Side chains at the interface of a minibinder and ribonuclease P protein

The binding surface on the protein component of Burkholderia mallei ribonuclease P spans a beta sheet, its exposed edge and the neighbouring helices and loops. It mixes hydrophobic patches with many arginines and lysines. A 68-residue minibinder covers it with two helices and a short strand.

Target sequence: MQASAAFPKAARLLKTDEFSSVFRLRPWRRTAHFVIYGKPTGRDARLGLVIGKKYAARAVTRNLVKRLAREAFRTRRAEFAGWDILLRLHTRFDKKAMPSAASAPLAALCAGEIRELLDRAAREVARRNGAKPASE

Starting binder sequence: SESELGELSAEEREETQESSARMYESMLRAHRQGRDDYDFDLADPDGDAALGRAAQALELLRFFHHLA

A model of the two together, with the target as the first chain:
Amino acid sequence: MQASAAFPKAARLLKTDEFSSVFRLRPWRRTAHFVIYGKPTGRDARLGLVIGKKYAARAVTRNLVKRLAREAFRTRRAEFAGWDILLRLHTRFDKKAMPSAASAPLAALCAGEIRELLDRAAREVARRNGAKPASE
Amino acid sequence: SESELGELSAEEREETQESSARMYESMLRAHRQGRDDYDFDLADPDGDAALGRAAQALELLRFFHHLA
Repeated sequence: MQASAAFPKAARLLKTDEFSSVFRLRPWRRTAHFVIYGKPTGRDARLGLVIGKKYAARAVTRNLVKRLAREAFRTRRAEFAGWDILLRLHTRFDKKAMPSAASAPLAALCAGEIRELLDRAAREVARRNGAKPASE
Repeated sequence: SESELGELSAEEREETQESSARMYESMLRAHRQGRDDYDFDLADPDGDAALGRAAQALELLRFFHHLA
């Protein structure tokens, strides 16, 4: 195989047809800082997370968000069977309200938003799989 | 209320879709130019620890690119 060590050959091949249907994937819900999307795959669920460094320049902040997202998803993974779930950071955190790059208030903010988005995503997955969610 | 926690309004949905498209194009540009503008994470039950950063980036690019 001739894949490069830094980027597999497949990761560097960007075909027009493969990427011409950009964003048929519609966002499901948005909070103040995050957006959630779902994609049916028929496989065991995965959680993807994308963080633009201009929205969270400090690595400690990005690692905090990664840990919180993984933990929230790990205990609920079965709720998303057959789907891939994506979270995206879309807004910078307010430095005046969050003076530390990995403070407890920032962790609480992120965990709360991620939990709410996963709650909504689980309801959306249940709806699309033909099951009616219990009145919530 | 349900409406505050519910579906995005039509304007919010359009704005968010446009923002997603711009980010996807920015991710593609950064990838092609070798820039490190994005951080990724992919929690995959069968191989999360085995996937390198490049493979994670590819999987997330494919997520934005609906291959229906």

All structures here are computed, and every binding outcome is inferred from them without any measurement. Each mutant is built on the working design, the best binder so far, and compared with it. Mutations are always in the binder, and target residues are labelled as such.

1. What does p.Phe64Leu do in the second helix, where the phenylalanine rests against target Phe23 and Leu86? Result: The modelled interaction gets weaker. Leucine keeps both partners and adds target Val22, but the binder's first helix loses contacts with target Phe23, Pro27 and Tyr37. The cost may lie in how the two helices settle together.

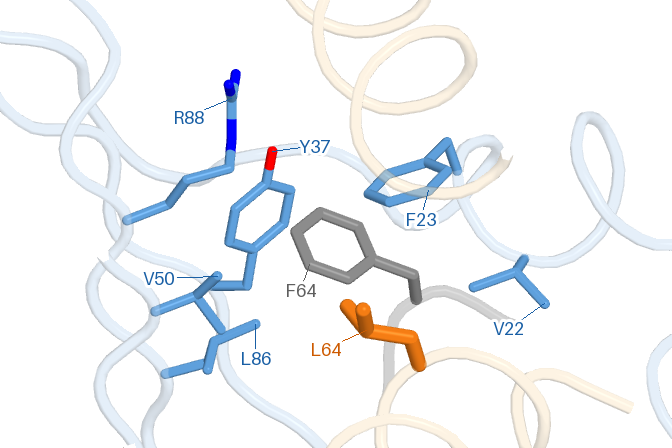
The p.Phe64Leu site, with the old side chain in gray, the new one in orange and target residues, including Val22, Phe23 and Leu86, in blue. Each close-up shows one of several predicted models, with close polar atoms joined by dashes; a bond that most other predictions lack is treated as absent in the text.

2. How do p.Asp41Val, p.Ala43Val and p.Asp44Arg fare together? On the binder's strand, Asp41 forms a salt bridge with target Arg70, which Ala43 also touches; just beyond it, Asp44 pairs with target Arg46. Result: Predicted affinity increases, and this becomes the working design. The backbone hydrogen bonds to target Leu47 and Leu49 persist, Val43 gains packing against target Leu47 and Phe73, and Arg44 only grazes target Arg46. Valine suits beta strands, so strand preference and added packing may outweigh the lost salt bridges, though no single mutation can be credited.

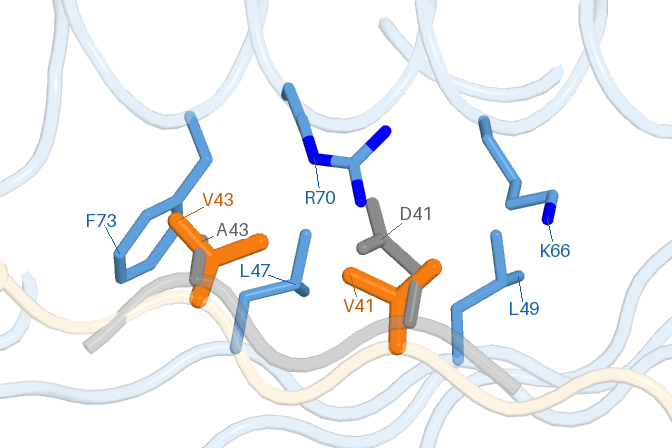
Mutations p.Asp41Val and p.Ala43Val beside target Leu47, Leu49, Arg70 and Phe73.

3. What follows from p.Met23Phe, at a first-helix position that leans on target Arg88? Result: Predicted affinity decreases. The ring touches target Val50 and Arg88, while binder Thr16 and Ser20 lose their hydrogen bonds to target Arg30 and Arg88, respectively. A rigid ring may disturb a helix that flexible methionine leaves well seated.

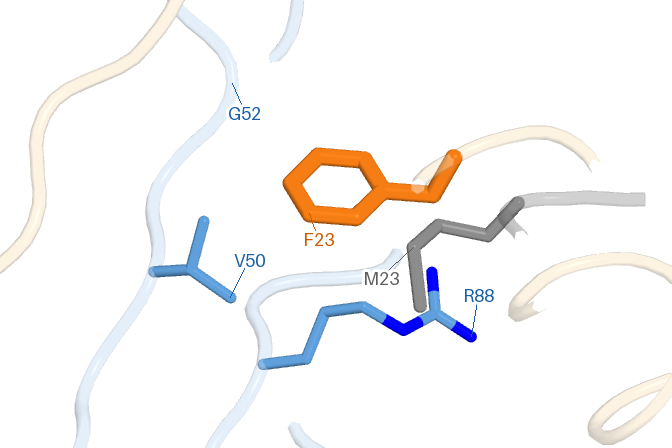
Mutation p.Met23Phe near target Val50, Gly52 and Arg88.

4. What happens with p.Arg32Thr, p.Leu42Glu and p.Phe64Trp? Binder Arg32 hydrogen-bonds to target Thr16, Leu42 lies against target Arg46, and Phe64 now contacts target Leu25, Tyr37 and Leu86. Result: The modelled interaction gets much weaker. The binder can no longer be placed reliably, so there are no new contacts to interpret. Crowding by tryptophan and the loss of a nonpolar strand residue are both possible causes.

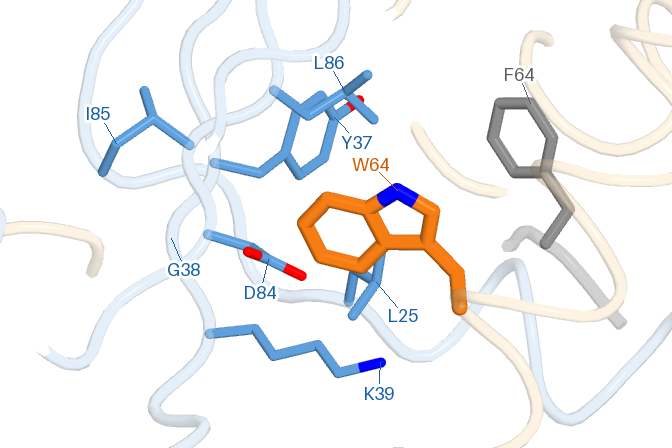
Mutation p.Phe64Trp with target Leu25, Tyr37 and Leu86, the old binder overlaid on the new pose.

5. How does the first helix respond to p.Arg13Ile, p.Gln17Phe and p.Ser19Glu? Its Arg13 brushes target Pro27, Gln17 hydrogen-bonds to the backbone of target Leu25, and Ser19 to target Arg88. Result: Predicted affinity decreases. Ile13 meets target Arg26, Phe17 covers target Phe23 through Leu25, and Glu19 pairs with target Arg88. However, binder Glu12 loses its salt bridge to target Arg30, suggesting that the new contacts come at the expense of existing ones.

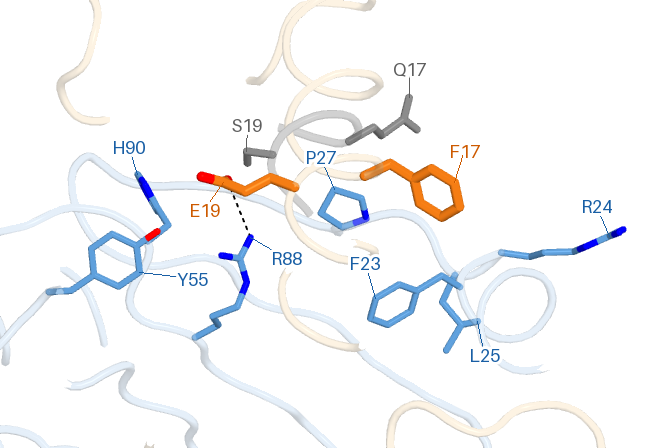
Mutations p.Gln17Phe and p.Ser19Glu with target Phe23, Arg24, Leu25 and Arg88.

6. What comes of pairing p.Arg44Trp with p.Phe63Ile? The loop arginine hardly reaches target Arg46, while the second-helix phenylalanine sits against target Lys39, Asp84 and Leu86. Result: The modelled interaction weakens. Both new side chains touch target Arg46. Ile63 also contacts target Asp84 and makes a backbone hydrogen bond to target Lys39, but it loses target Leu86, which may explain part of the decline.

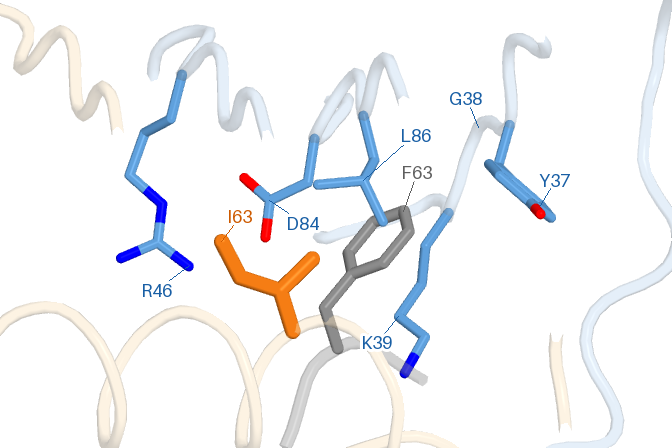
Mutation p.Phe63Ile among target Lys39, Arg46, Asp84 and Leu86.

7. What does p.Phe63Ile do alone, replacing that same ring on target Lys39, Asp84 and Leu86? Result: Predicted affinity decreases slightly. Of those partners, isoleucine retains only Asp84. The broad aromatic ring probably spans this part of the sheet better than a short, branched side chain.

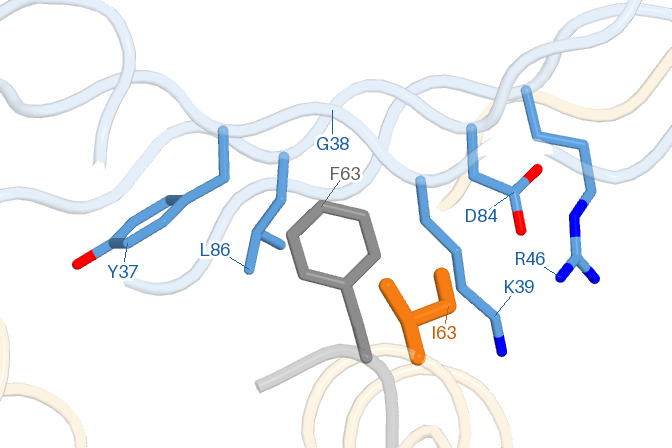
Mutation p.Phe63Ile with target Tyr37, Lys39, Asp84 and Leu86.

8. What is the effect of p.Thr16Glu with p.Ala55Leu? In the binder's first helix, Thr16 touches target Pro27 and Val35 and hydrogen-bonds to target Arg30; Ala55, in the second, has no lasting target contact. Result: The modelled interaction gets weaker. Glu16 forms salt bridges with target Arg30 and Arg88, and Leu55 finds no partner. Binder Glu12 loses its own bridge to that Arg30, so the two glutamates may compete, although an effect of Leu55 cannot be excluded.

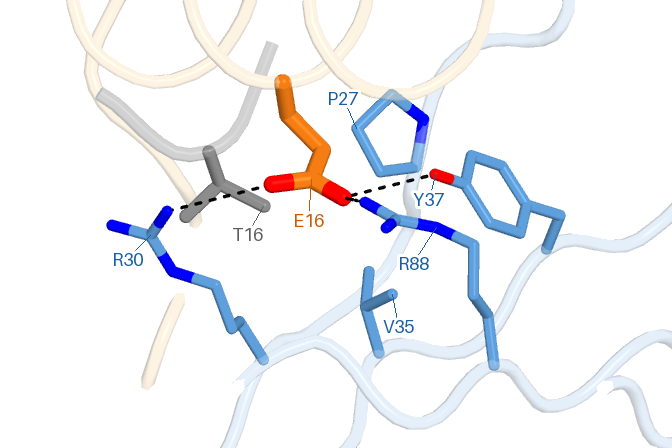
Mutation p.Thr16Glu beside target Pro27, Arg30, Val35 and Arg88.

9. What about p.Leu42Asp and p.Glu59Leu? Both original residues engage target Arg46, the leucine by packing and the glutamate through a salt bridge. Result: Predicted affinity decreases sharply, and no dependable binding geometry emerges. As in mutant 4, an acid replaces binder Leu42. That hints at a need for nonpolar packing even beside an arginine, but neither mutant isolates the position.

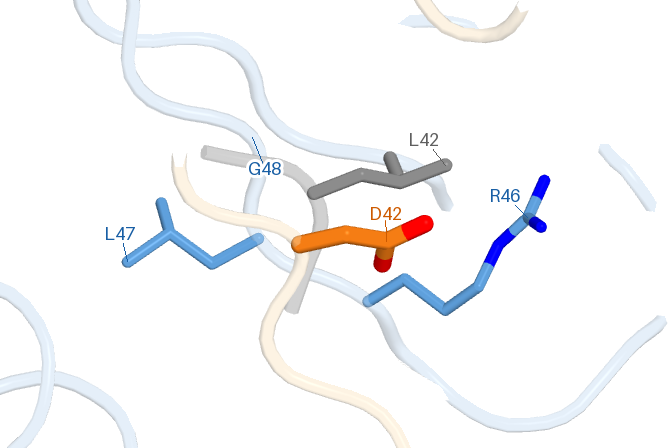
Mutation p.Leu42Asp near target Arg46, Leu47 and Gly48.

10. Where do p.Arg32Glu, p.Phe64Ile and p.His65Ala lead? Binder Arg32 hydrogen-bonds to target Thr16, Phe64 touches target Leu25, Tyr37 and Leu86, and His65 meets target Phe19 and Ser20. Result: The modelled interaction gets stronger, and all three mutations are carried forward. Glu32 and Ala65 make no steady contacts, and Ile64 keeps only target Leu86. Meanwhile, binder Phe63 gains target Arg46 and Gly48, and binder His66 makes a backbone hydrogen bond to target Lys39. Smaller side chains may let the second helix settle differently on the sheet.

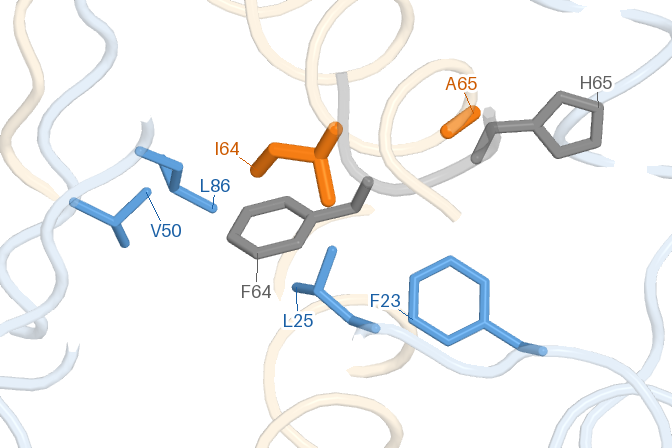
Mutations p.Phe64Ile and p.His65Ala with target Phe23, Leu25 and Leu86, the old binder overlaid on the new pose.

11. What changes with p.Leu60Met, where the second-helix leucine only skims target Gly48, Leu49 and Val50? Result: Predicted affinity increases, so methionine joins the working design. It packs against target Gly48, and binder Phe40 gains contact with target Val50. Glycine leaves the sheet surface open, and a longer, unbranched side chain probably reaches into that space more easily.

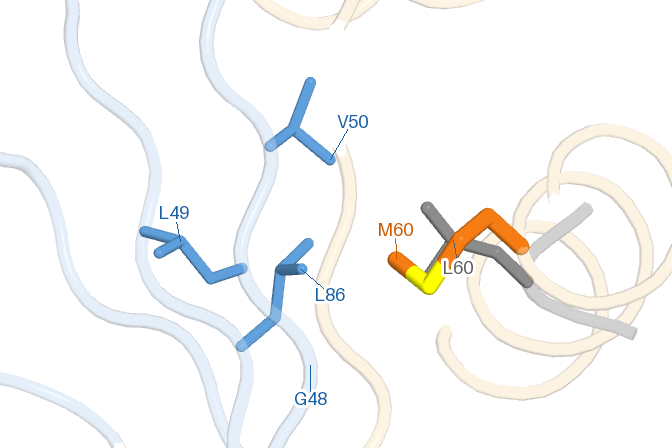
Mutation p.Leu60Met beside target Gly48, Leu49 and Val50.

12. How do p.Ser19Arg, p.Ser20Phe and p.Asp36Tyr affect the interface? The serines hydrogen-bond to target Arg88 and Tyr37, respectively, and the loop aspartate pairs with target Lys53. Result: Together they weaken the modelled interaction. Phe20 finds a hydrophobic patch that includes target Phe19, Phe23 and Tyr37, but Arg19 sits close to target Arg30 and Arg88, and Tyr36 cannot keep the salt bridge. Poorer charge matching plausibly outweighs the added packing.

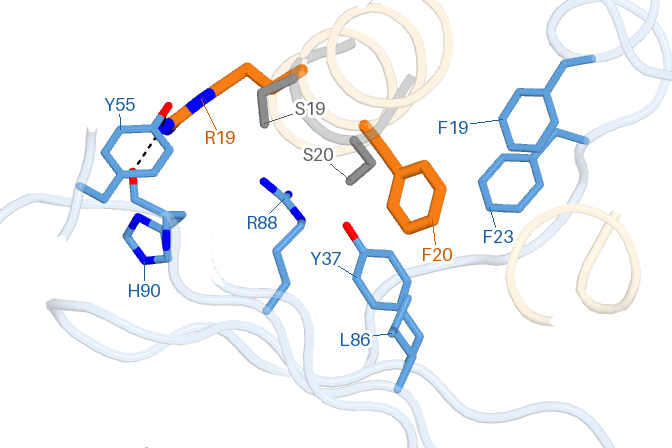
Mutations p.Ser20Phe and p.Ser19Arg with target Phe19, Phe23, Tyr37 and Arg88.

13. What do p.Ser19Trp and p.Val41Met do together? The serine hydrogen-bonds to target Arg88, and the valine lies against target Leu49, Lys66 and Arg70. Result: There is a large decrease in predicted affinity. Met41 keeps the same partners, but Trp19 presses against target Leu25, Val50, Leu86 and Arg88. The binder shifts, and its Thr16 loses target Pro27 and Arg30. The bulky tryptophan is the likelier cause, though it is not tested alone.

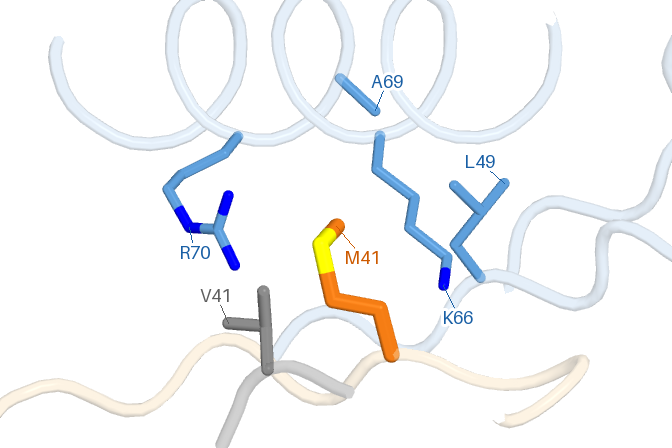
Mutation p.Val41Met with target Leu49, Lys66 and Arg70, the old binder overlaid on the new pose.

14. How does p.Val41Leu compare, at the same strand position facing target Leu49, Lys66 and Arg70? Result: Predicted affinity is essentially unchanged, and valine stays. Leucine preserves those contacts and the backbone hydrogen bond to target Leu49, suggesting room for a somewhat larger nonpolar side chain but no reward for it.

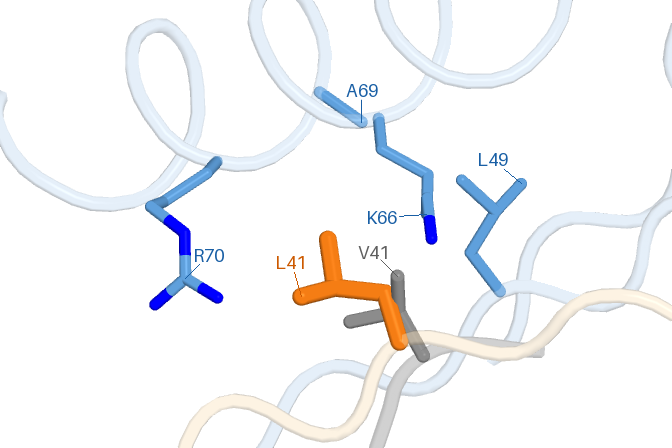
Mutation p.Val41Leu among target Leu49, Lys66, Ala69 and Arg70.

15. What does p.Ser3Trp do in the N-terminal loop, where serine has no regular partner on the target? Result: The modelled interaction stays about as strong, and the mutation is not kept. Tryptophan contacts target Arg26, Trp28, Gly38, Lys39 and Trp83. These contacts do not explain the flat outcome, although pinning down a flexible tail may cost as much as it gains.

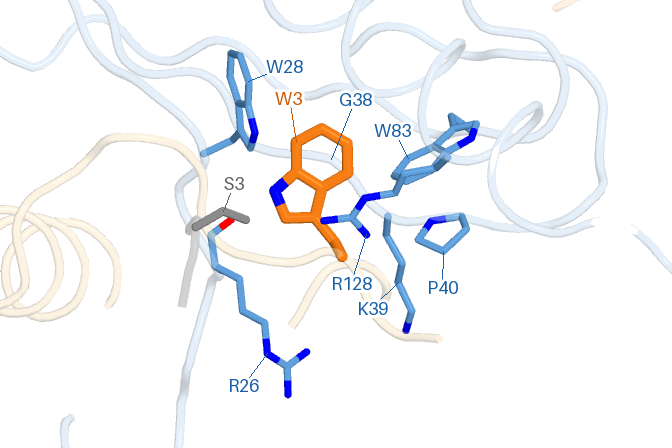
Mutation p.Ser3Trp with target Arg26, Trp28 and Trp83, the old binder overlaid on the new pose.

16. What follows from p.Tyr38Arg, p.Ala65Trp and p.His66Asn? The strand tyrosine covers target Val50 and Gly52, the alanine grazes target Val22, and the histidine makes a backbone hydrogen bond to target Lys39. Result: Predicted affinity decreases. Asn66 keeps that bond and Trp65 reaches target Phe7, Ala11, Leu14 and Phe23, but Arg38 scarcely engages the sheet. Lost strand packing or renewed bulk in the second helix could be responsible.

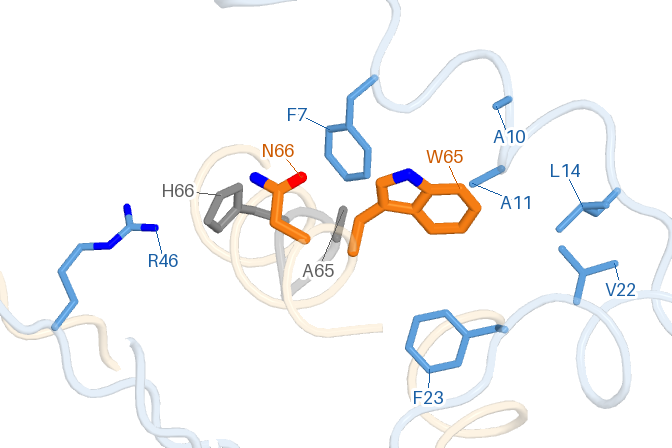
Mutations p.Ala65Trp and p.His66Asn with target Phe7, Ala11, Leu14 and Phe23.

17. How does p.Gln17Glu combine with p.Val41Met? The glutamine now only brushes the target loop from Arg24 to Pro27, while the valine contacts target Leu49, Lys66 and Arg70. Result: Predicted affinity holds about level, leaving the working design unchanged. Glu17 forms salt bridges with target Arg24 and Arg26, and Met41 adds target Ala69. Binder Met27 and Met60 lose packing on the sheet, so gains and losses may cancel.

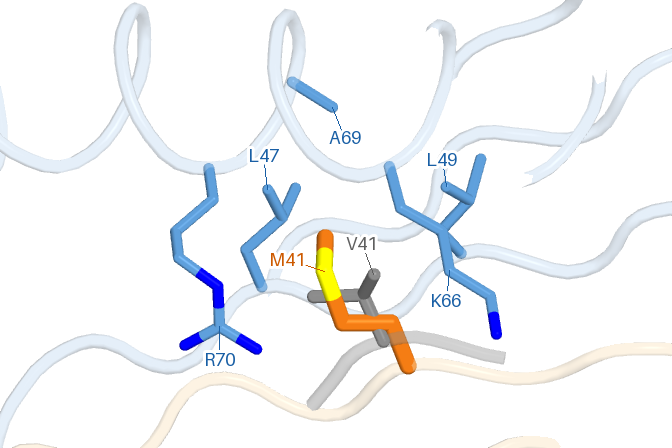
Mutation p.Val41Met beside target Leu49, Lys66, Ala69 and Arg70.

18. What is the effect of p.Ser20Leu and p.Val43Pro? The serine hydrogen-bonds to target Tyr37; the valine pairs its backbone with target Leu47 and touches target Arg70 and Phe73. Result: The modelled interaction becomes far weaker, with no trustworthy placement of the binder. Proline lacks a backbone amide hydrogen and could disrupt strand pairing, though the loss of the serine hydroxyl may also matter.

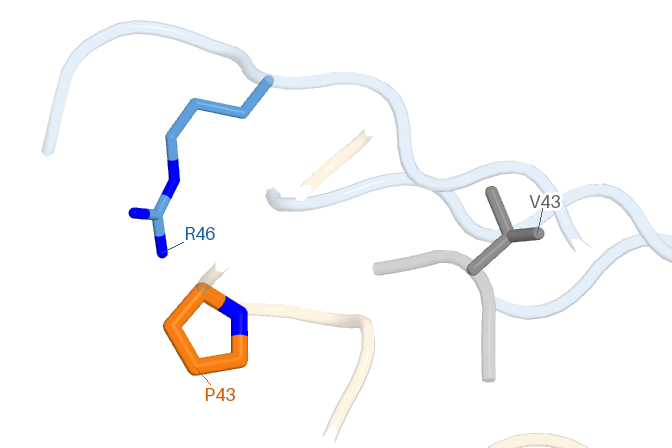
Mutation p.Val43Pro near target Arg46, the old binder overlaid on the new pose.

19. What happens with p.Glu32Arg and p.Ile64Val? The glutamate has no steady target partner, and the isoleucine rests on target Leu86. Result: Predicted affinity increases slightly, and both mutations are kept. The restored Arg32 also lacks a steady partner, and Val64 still touches target Leu86, so the contacts leave this small gain unexplained.

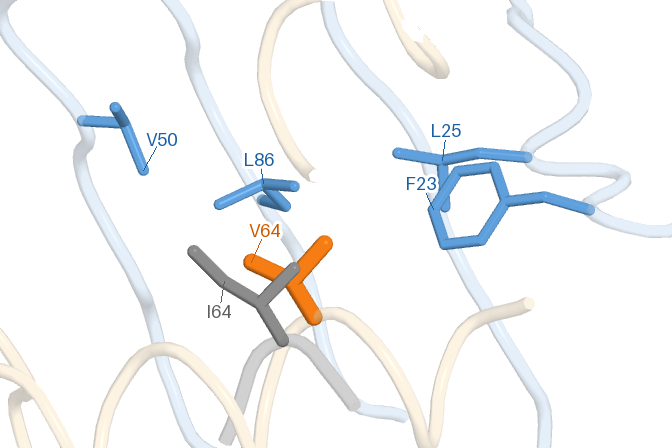
Mutation p.Ile64Val with target Phe23, Leu25, Val50 and Leu86.

Mutant 19 ranks highest overall, with a confidently modelled interface and much higher predicted affinity than the starting binder. It carries p.Asp41Val, p.Ala43Val, p.Asp44Arg, p.Leu60Met, p.Phe64Val and p.His65Ala.

Final binder sequence: SESELGELSAEEREETQESSARMYESMLRAHRQGRDDYDFVLVRPDGDAALGRAAQALEMLRFVAHLA

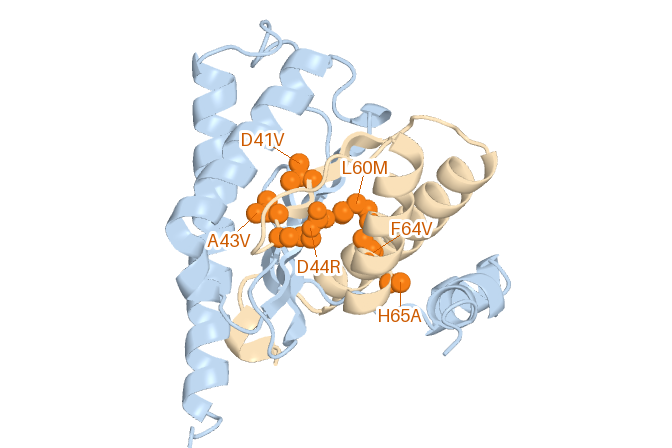
The whole final complex, with the target in pale blue, the binder in pale orange and side chains that differ from the start as orange spheres.

The predictions favor a binder whose strand extends the target's sheet, pairing binder positions 39, 41 and 43 with target Ile51, Leu49 and Leu47. Nonpolar side chains suit much of this strand: valine at 43, valine or leucine at 41, and the retained Tyr38 and Leu42. Binder Asp36 and Asp39 supply negative charge beside target Lys53, Arg62 and Lys66.

In the second helix, they favor methionine at 60 over target Gly48 and phenylalanine at 63 across target Asp84 and Leu86. Valine or isoleucine at 64 does well alongside alanine at 65, although leucine at 64 alone does not, so shrinking that position is no general rule. In the first helix, the top design keeps small hydrogen-bonding residues at 16, 19 and 20, facing target Arg30, Arg88 and Tyr37, and a flexible methionine at 23.

The predictions argue against proline in the strand, acids at binder position 42, and bulky residues at 19 and 20, though these warnings all come from combined mutations. Extra salt bridges and aromatic contacts often bring no predicted gain on this surface, so each is best weighed against the contacts it displaces.